# Substitutions in a nanobody against a peptidyl-prolyl cis-trans isomerase

The target is a peptidyl-prolyl cis-trans isomerase from Actinomycetes.

Target sequence: MENITVTGDFGRKPSLTFENTPSEELLVEVLNEGDGQVVEAGDTIHCHYLGQIFNGGVFDNSYDRGQALSFQIGVGMVIRGWDDGLVGQRVGSRVLLSIPPEYGYGARGVPQAGIGGTDTLVFVTDILGVA

Starting nanobody, numbered sequentially along the chain: QVQLVESGGALVQPGGSLRLSCAASGFTVSSYNMRWYRQAPGKEREWVATINGYNGFTAYEDSVKGRFTISRDDARNTVYLQMNSLKPEDTAVYYCAKADSAVFAGDGYLSWGQGTQVTVSS

Backbone model:
Amino acid sequence: MENITVTGDFGRKPSLTFENTPSEELLVEVLNEGDGQVVEAGDTIHCHYLGQIFNGGVFDNSYDRGQALSFQIGVGMVIRGWDDGLVGQRVGSRVLLSIPPEYGYGARGVPQAGIGGTDTLVFVTDILGVA
Amino acid sequence: QVQLVESGGALVQPGGSLRLSCAASGFTVSSYNMRWYRQAPGKEREWVATINGYNGFTAYEDSVKGRFTISRDDARNTVYLQMNSLKPEDTAVYYCAKADSAVFAGDGYLSWGQGTQVTVSS
Repeated sequence: MENITVTGDFGRKPSLTFENTPSEELLVEVLNEGDGQVVEAGDTIHCHYLGQIFNGGVFDNSYDRGQALSFQIGVGMVIRGWDDGLVGQRVGSRVLLSIPPEYGYGARGVPQAGIGGTDTLVFVTDILGVA
Repeated sequence: QVQLVESGGALVQPGGSLRLSCAASGFTVSSYNMRWYRQAPGKEREWVATINGYNGFTAYEDSVKGRFTISRDDARNTVYLQMNSLKPEDTAVYYCAKADSAVFAGDGYLSWGQGTQVTVSS
């Protein structure tokens, strides 16, 4: 993604820098492709992630907690941008997601997390395993 | 092993103040989005206040802005809700909650405490 630069290695907390304005489309880029099994809808997967508002602040990350997130992918348990962007990726991949509001929390946002209804969400997601 | 224990609820006169505490175990409050909710009799549980562990961001439901203050003490792993200028409509069971992750759709991924009763009555 031209307007998003990610630094840091798979498994470690990344840093993000931004230029210009975000895309209005869901964008998915594999920053580092793993060689593990392909994630299928309905799988329980384990991920480290960092979420940041485009040109804004980090609103969540698992790296500082030291504990990966476990959840069922592809079933609406997570926001649509995650379901659409992570199904089909390989375990061991670092995936960059640019998620416009339609694929995130919509026009309501999540005021409880400081996320506005017009914010684009940027995630770096490390797929660590399938349960 | 995630546990949230609320305390400090009491009967108080209108215009009074209370401080609620939420003692957490099994995780570090400074690493999560922590929230207070309340549920009045016959009503749905509603969001009251948030403190974001990553950047200190706080947010409040409109009816409590300027009266309630959320805070935390990281050394004690405890979240507080300071409630001032209490009104009868603030009467509710107050719940502390931990948001497991911002990536989850909906509220089904909150961890809850048992609640503490606040009654504002003349």

All structures and effects here come from computer modelling and scoring of the interface, and none has been confirmed by experiment.

## Leucine for Ala102, arginine for Ala105

What happens with leucine in place of Ala102 and arginine in place of Ala105, both in the binder's CDR3 loop?

Prediction: The modelled interaction gets much stronger, and this mutant becomes the parent sequence. Leu102 keeps alanine's packing against target Phe59 and Asp60 and its backbone hydrogen bonds. Arg105 preserves the backbone pairing with target Met77, adds packing against Gly76 and Val78, and hydrogen-bonds to the Val78 backbone. Binder Tyr54 also shifts from target Phe59 and Asp60 toward Lys13 and Asp64. The longer side chains probably cover more surface, but neither can be credited alone.

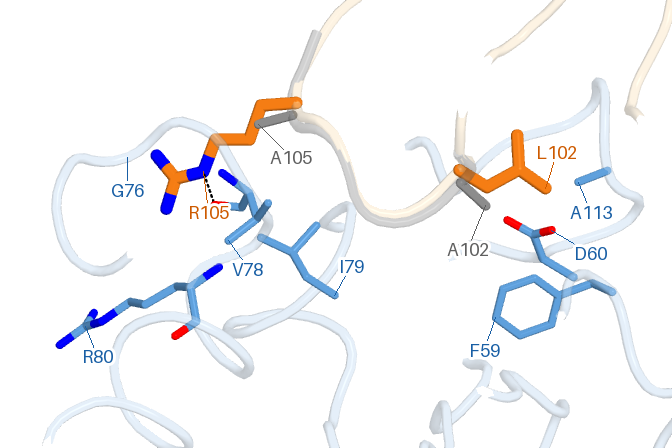
Leucine for Ala102 and arginine for Ala105, with old side chains gray, new ones orange, and target residues including Phe59, Asp60, Gly76 and Val78 blue. Here and below, any dashes link polar atoms that lie close in one sampled model; the description keeps to bonds found in a majority of the models.

## Leucine for Tyr32, asparagine for Leu102

How does the binder fare with leucine in place of Tyr32 in CDR1 and asparagine in place of Leu102 in CDR3?

Prediction: The pair is predicted to be severely damaging and is dropped. In the parent sequence, Tyr32 rests against target Arg65, and Leu102 against Phe59 and Asp60. Neither new residue can be placed reliably. Polar asparagine may suit the Phe59 ring poorly, though losing the tyrosine could matter as much.

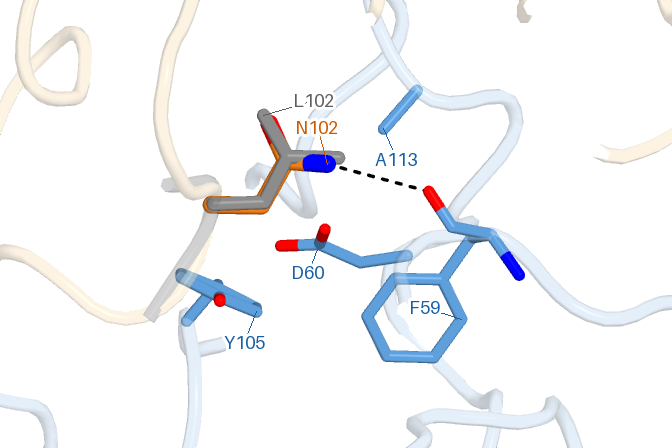
Asparagine in place of Leu102, near target Phe59, Asp60 and Tyr105.

## Methionine for Ser101, asparagine for Phe104

What if CDR3 carries methionine in place of Ser101 and asparagine in place of Phe104?

Prediction: Predicted affinity falls sharply, so the parent sequence stays. There, Ser101 hydrogen-bonds to target Tyr49, while Phe104 covers a hydrophobic patch of Leu69, Phe71, Met77 and Val78. The mutant's geometry is uncertain, but removing a bonded hydroxyl and offering an amide to a greasy surface could both be costly.

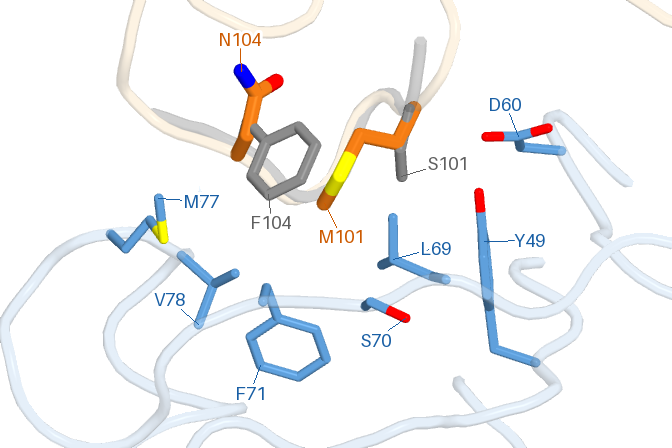
Methionine for Ser101 and asparagine for Phe104, with target Tyr49, Leu69, Phe71 and Met77.

## Leucine for Ser31

What does leucine in place of Ser31 do in CDR1?

Prediction: It is expected to enhance affinity and is carried forward. Serine touches only target Arg65, whereas leucine reaches Asp64 too, and its backbone hydrogen-bonds to Arg65. Charged residues have nonpolar stems, which may explain why leucine suits this spot.

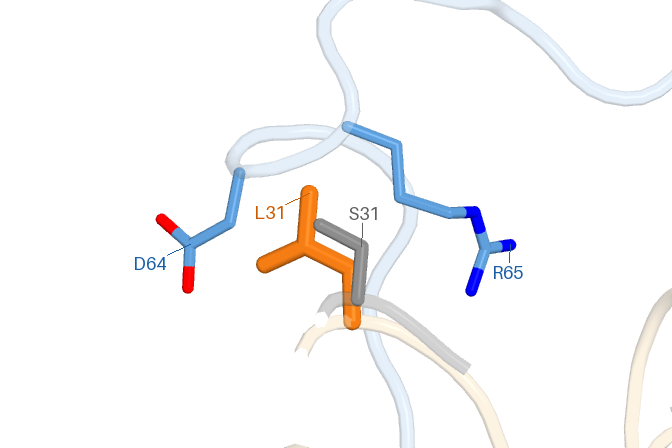
Leucine in place of Ser31, beside target Asp64 and Arg65.

## Arginine for Asn33

What follows from arginine in place of Asn33, also in CDR1?

Prediction: The modelled interaction gets much weaker, and Asn33 stays. Arginine forms a salt bridge with target Asp60 but gives up asparagine's hydrogen bond to the Gln112 backbone. Binder Arg35 also leaves Gln112, and Leu31 loses its newly gained contacts. The charge pair apparently cannot repay the disruption around it.

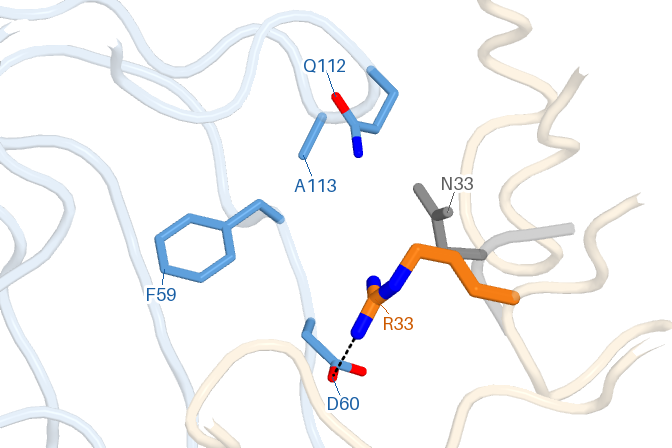
Arginine in place of Asn33, among target Phe59, Asp60, Gln112 and Ala113.

## Leucine for Tyr54, methionine for Phe104

How do leucine in place of Tyr54 in CDR2 and methionine in place of Phe104 in CDR3 compare with the parent sequence?

Prediction: The mutant is inferior by the score and is set aside. Position 54 trades a hydrogen bond to target Lys13 and contact with Val58 for packing against Asp60. Met104 still meets target Leu69, Phe71 and Met77 but misses Val78. A flexible chain may cover this patch less well than a ring, although the two effects cannot be separated.

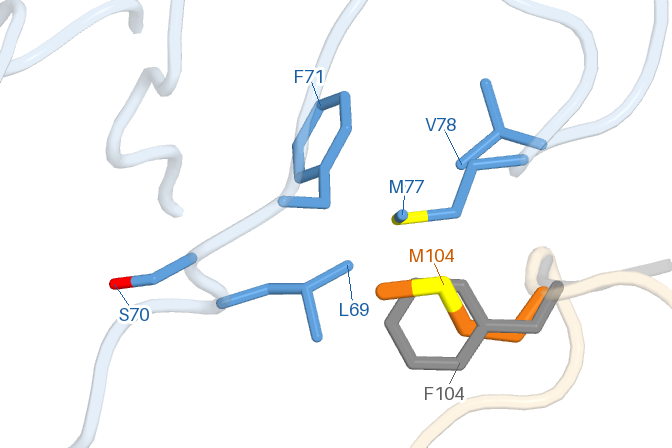
Methionine in place of Phe104, with target Leu69, Phe71, Met77 and Val78.

## Proline for Tyr32, leucine for Phe57

What is the effect of proline in place of Tyr32 in CDR1 with leucine in place of Phe57 in CDR2?

Prediction: Together they are expected to reduce affinity greatly, and neither is kept. In the parent sequence, Tyr32 meets target Arg65 and Phe57 lies over Ala113 and Gly114. The replacements have no dependable modelled position, so contacts cannot explain the result. Proline might distort CDR1, and leucine lacks a flat face to lay against the target loop.

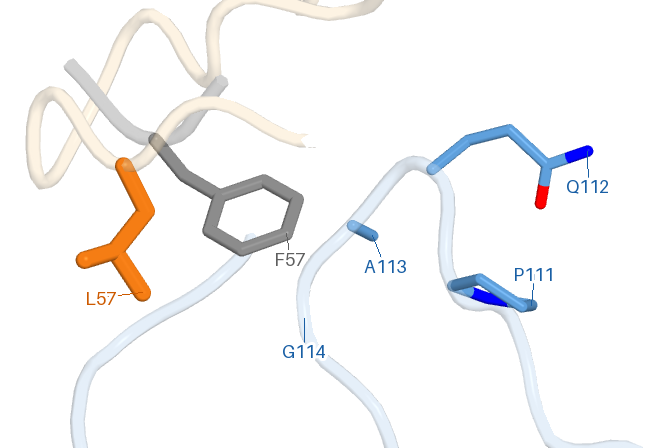
Leucine in place of Phe57, by the target loop from Pro111 to Gly114.

## Valine for Phe104

What happens with valine in place of Phe104 as the only change to CDR3?

Prediction: Predicted affinity falls, and Phe104 remains. Valine retains target Leu69 and Met77 but no longer reaches Phe71 or Val78, while contacts also shift at binder Leu31 and Tyr54. Hydrophobic character alone seems insufficient without the size to span the patch.

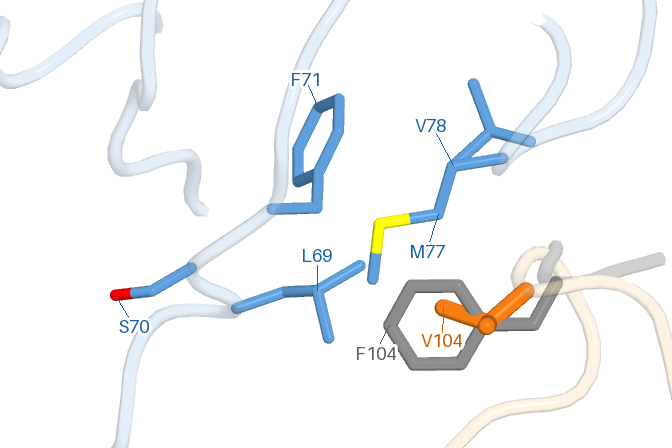
Valine in place of Phe104, facing target Leu69, Phe71, Met77 and Val78.

## Leucine for Asn33, phenylalanine for Tyr54

What comes of leucine in place of Asn33 in CDR1 and phenylalanine in place of Tyr54 in CDR2?

Prediction: This mutant is far inferior by the score and is discarded. Leu33 touches target Ala113, but its side chain cannot hydrogen-bond to the Gln112 backbone, and binder Arg35 again loses Gln112. Phe54, lacking a hydroxyl, gives up the bond to target Lys13 and moves from Val58 to Asp60 and Asn61. The resemblance to the Arg33 mutant suggests that position 33 contributes to the loss.

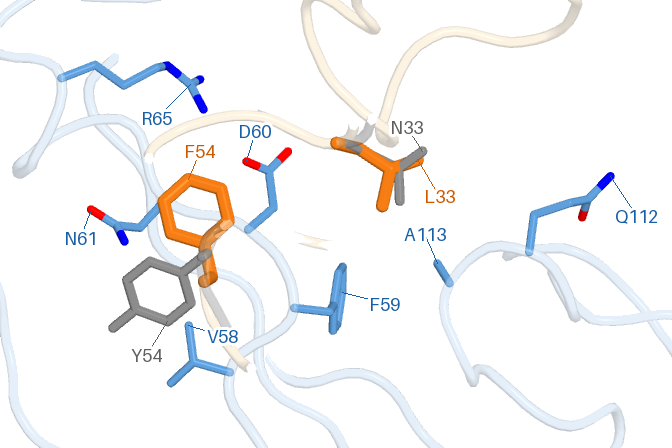
Leucine for Asn33 and phenylalanine for Tyr54, with target Asp60, Asn61, Gln112 and Ala113.

## Asparagine for Tyr54

How does the binder respond to asparagine in place of Tyr54 in CDR2?

Prediction: The substitution is predicted to be advantageous and joins the parent sequence. Tyrosine's hydrogen bond to target Lys13 disappears, and asparagine only grazes Val58 and Asn61. These contacts do not account for the gain. Possibly a small polar residue lets the rest of CDR2 settle more comfortably.

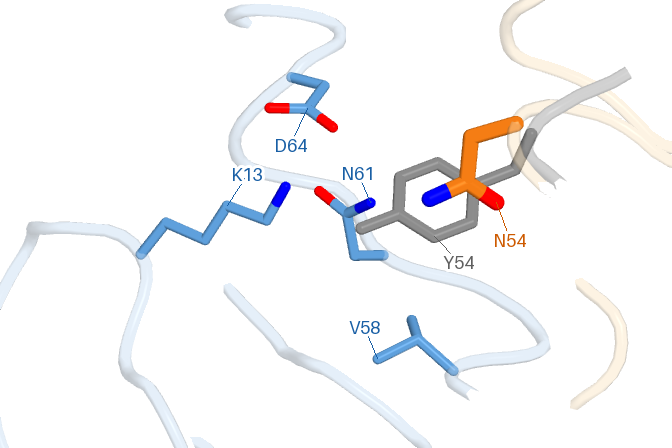
Asparagine in place of Tyr54, near target Lys13, Val58 and Asn61.

## Tyrosines for Leu102 and Val103

What if CDR3 has tyrosine in place of both Leu102 and Val103?

Prediction: Predicted affinity falls steeply, leaving the parent sequence unchanged. Tyr102 merely brushes target Asp60, losing leucine's packing against Phe59 and the backbone bonds to target Asp60 and Tyr105. Tyr103 keeps valine's contacts in the pocket formed by target Tyr49, Trp82 and Phe123, but binder Ser101 loses its bond to Tyr49. Two large rings probably crowd the loop tip.

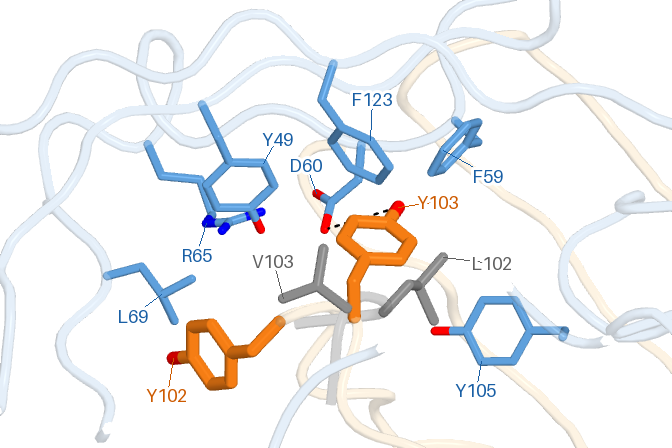
Tyrosines in place of Leu102 and Val103, among target Tyr49, Phe59, Asp60 and Phe123.

## Isoleucine for Phe57, phenylalanine for Val103

What results from isoleucine in place of Phe57 in CDR2 and phenylalanine in place of Val103 in CDR3?

Prediction: The combination is predicted to be highly damaging and is not adopted. Phe103 keeps valine's partners and adds others, including target Leu69, Phe71 and Val78. However, Ile57 holds target Gly114 while losing Gln112 and Ala113, and binder Asn33 and Arg35 also let go of Gln112. Either substitution might unseat that side of the interface, and extra pocket contacts do not appear to compensate.

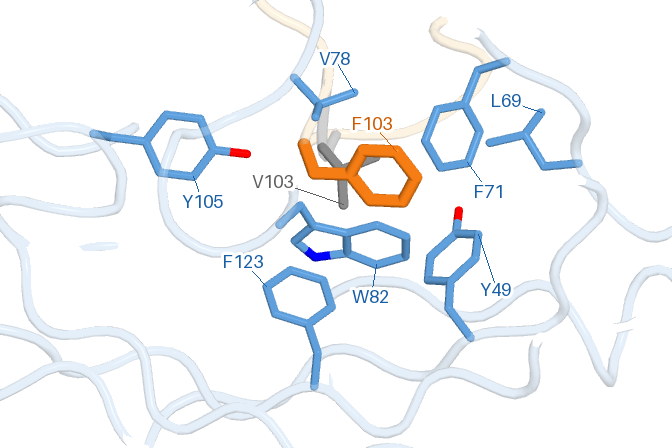
Phenylalanine in place of Val103, surrounded by target Tyr49, Phe71, Trp82 and Phe123.

## Phenylalanine for Asn33, histidine for Asn55

How does a mutant fare with phenylalanine in place of Asn33 in CDR1 and histidine in place of Asn55 in CDR2?

Prediction: The modelled interaction gets far weaker, so both asparagines stay. They hydrogen-bond to the target backbone, Asn33 at Gln112 and Asn55 at Val58. Phe33 instead leans on target Phe59 and Ala113, His55 finds no lasting partner, and binder Asn52 loses its bond to the Phe59 backbone. Added packing seems a poor exchange for these polar links.

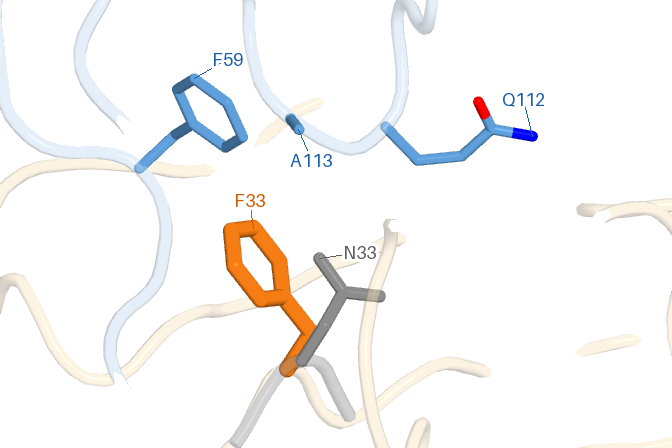
Phenylalanine in place of Asn33, beside target Phe59, Gln112 and Ala113.

## Isoleucine for Phe104

What does isoleucine in place of Phe104 do in CDR3?

Prediction: It is expected to reduce affinity and is not retained. Of the target patch under phenylalanine, isoleucine touches only Met77, and binder Leu102 also loses its packing against target Asp60. As with valine, a branched aliphatic side chain appears unable to match the ring's reach.

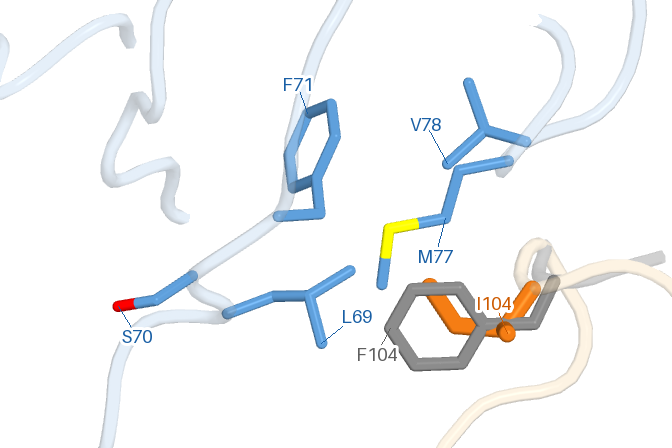
Isoleucine in place of Phe104, with target Leu69, Phe71, Met77 and Val78.

## Serine for Leu31, tyrosine for Arg105

What happens with serine in place of Leu31 in CDR1 and tyrosine in place of Arg105 in CDR3?

Prediction: The mutant is inferior by the score, and the parent sequence stands. Ser31 keeps the backbone bond to target Arg65 but loses the packing against Asp64 and Arg65. The new tyrosine still pairs with the target Met77 backbone and lies against Val78 and Ile79, but lacks arginine's hydrogen bond to Val78. Since leucine alone outperforms serine at position 31, the reversal probably explains some of the decline.

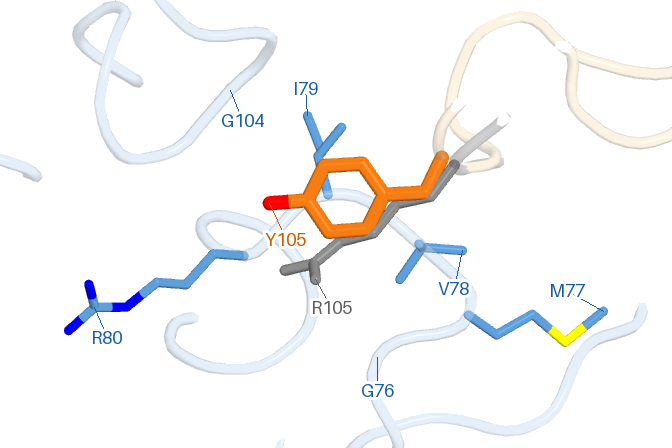
Tyrosine in place of Arg105, along target Gly76, Met77, Val78 and Ile79.

## Glutamate for Asp107, arginine for Tyr109

What is the effect of glutamate in place of Asp107 and arginine in place of Tyr109, further along CDR3?

Prediction: Predicted affinity rises, and both enter the parent sequence. Position 107 has no consistent target contact before or after. Arg109 exchanges tyrosine's packing against target Met77 for a hydrogen bond to the Ser70 backbone. Meanwhile, binder Arg105 gains a salt bridge with target Asp83 and a bond to the Gly76 backbone. The benefit may thus be partly indirect, and it cannot be assigned to either substitution.

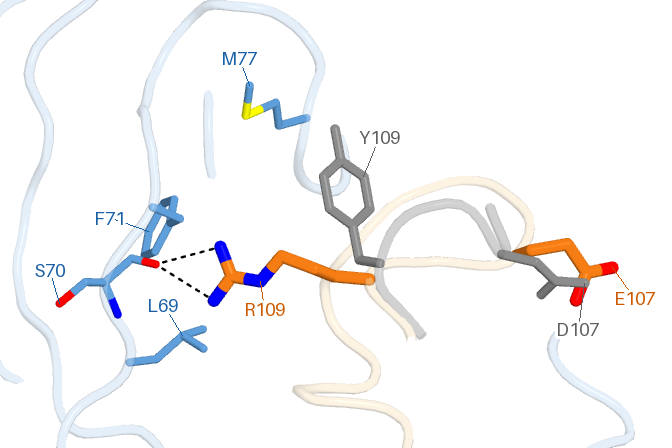
Glutamate for Asp107 and arginine for Tyr109, with target Ser70, Phe71 and Met77.

## Arginines for Asn54 and Val103

What follows from arginine in place of both Asn54 in CDR2 and Val103 in CDR3?

Prediction: The pair is expected to reduce affinity greatly and is dropped. In the current parent sequence, Asn54 rests against target Phe59 and Asp60, and Val103 occupies the aromatic pocket. Where the arginines would sit is unclear. Burying a long, charged side chain in that pocket is a plausible cause, though position 54 may contribute.

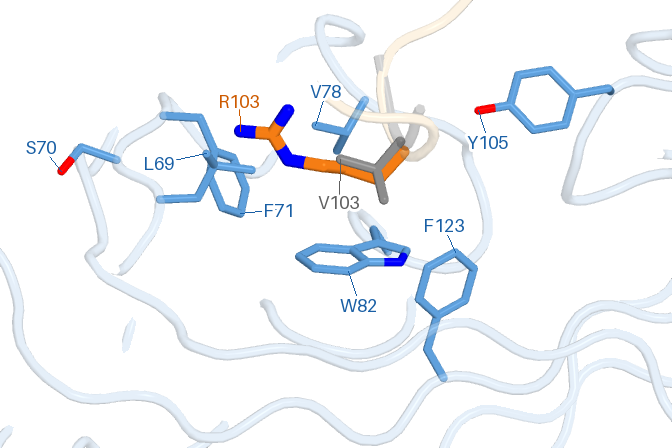
Arginine in place of Val103, with target Phe71, Val78, Trp82 and Phe123.

## The resulting design and the target's preferences

The best design, far superior to the start by the score, carries Leu31, Asn54, Leu102, Arg105, Glu107 and Arg109, and its interface is modelled with confidence.

Final sequence: QVQLVESGGALVQPGGSLRLSCAASGFTVSLYNMRWYRQAPGKEREWVATINGNNGFTAYEDSVKGRFTISRDDARNTVYLQMNSLKPEDTAVYYCAKADSLVFRGEGRLSWGQGTQVTVSS

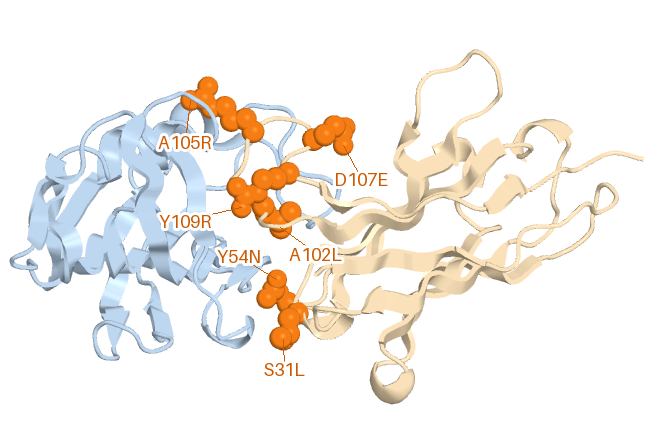
The whole final complex, with the target pale blue, the binder pale orange and side chains that differ from the start as orange spheres.

The predictions favor a hydrophobic CDR3 tip held by backbone hydrogen bonds: Leu102 against target Phe59, compact Val103 among Tyr49, Trp82 and Phe123, and aromatic Phe104 across Leu69, Phe71, Met77 and Val78. Polar binder residues flank it, with Ser101 bonding to target Tyr49 and Asp60, Arg105 reaching the target backbone and Asp83, and Arg109 bonding to the Ser70 backbone.

In the other loops, they favor Leu31 and Tyr32 against target Arg65, Phe57 over the Gln112 to Gly114 loop, and asparagine over tyrosine at binder position 54. Short amides that bond to the target backbone recur at binder positions 33, 52 and 55, with the clearest support for Asn33.

The modelling argues against replacing Asn33 with a long or nonpolar residue and against exchanging Phe104 for an aliphatic one. It also disfavors aromatic or charged bulk at position 103, asparagine or tyrosine at 102, and loss of the rings at 32 and 57, although that evidence comes only from paired substitutions.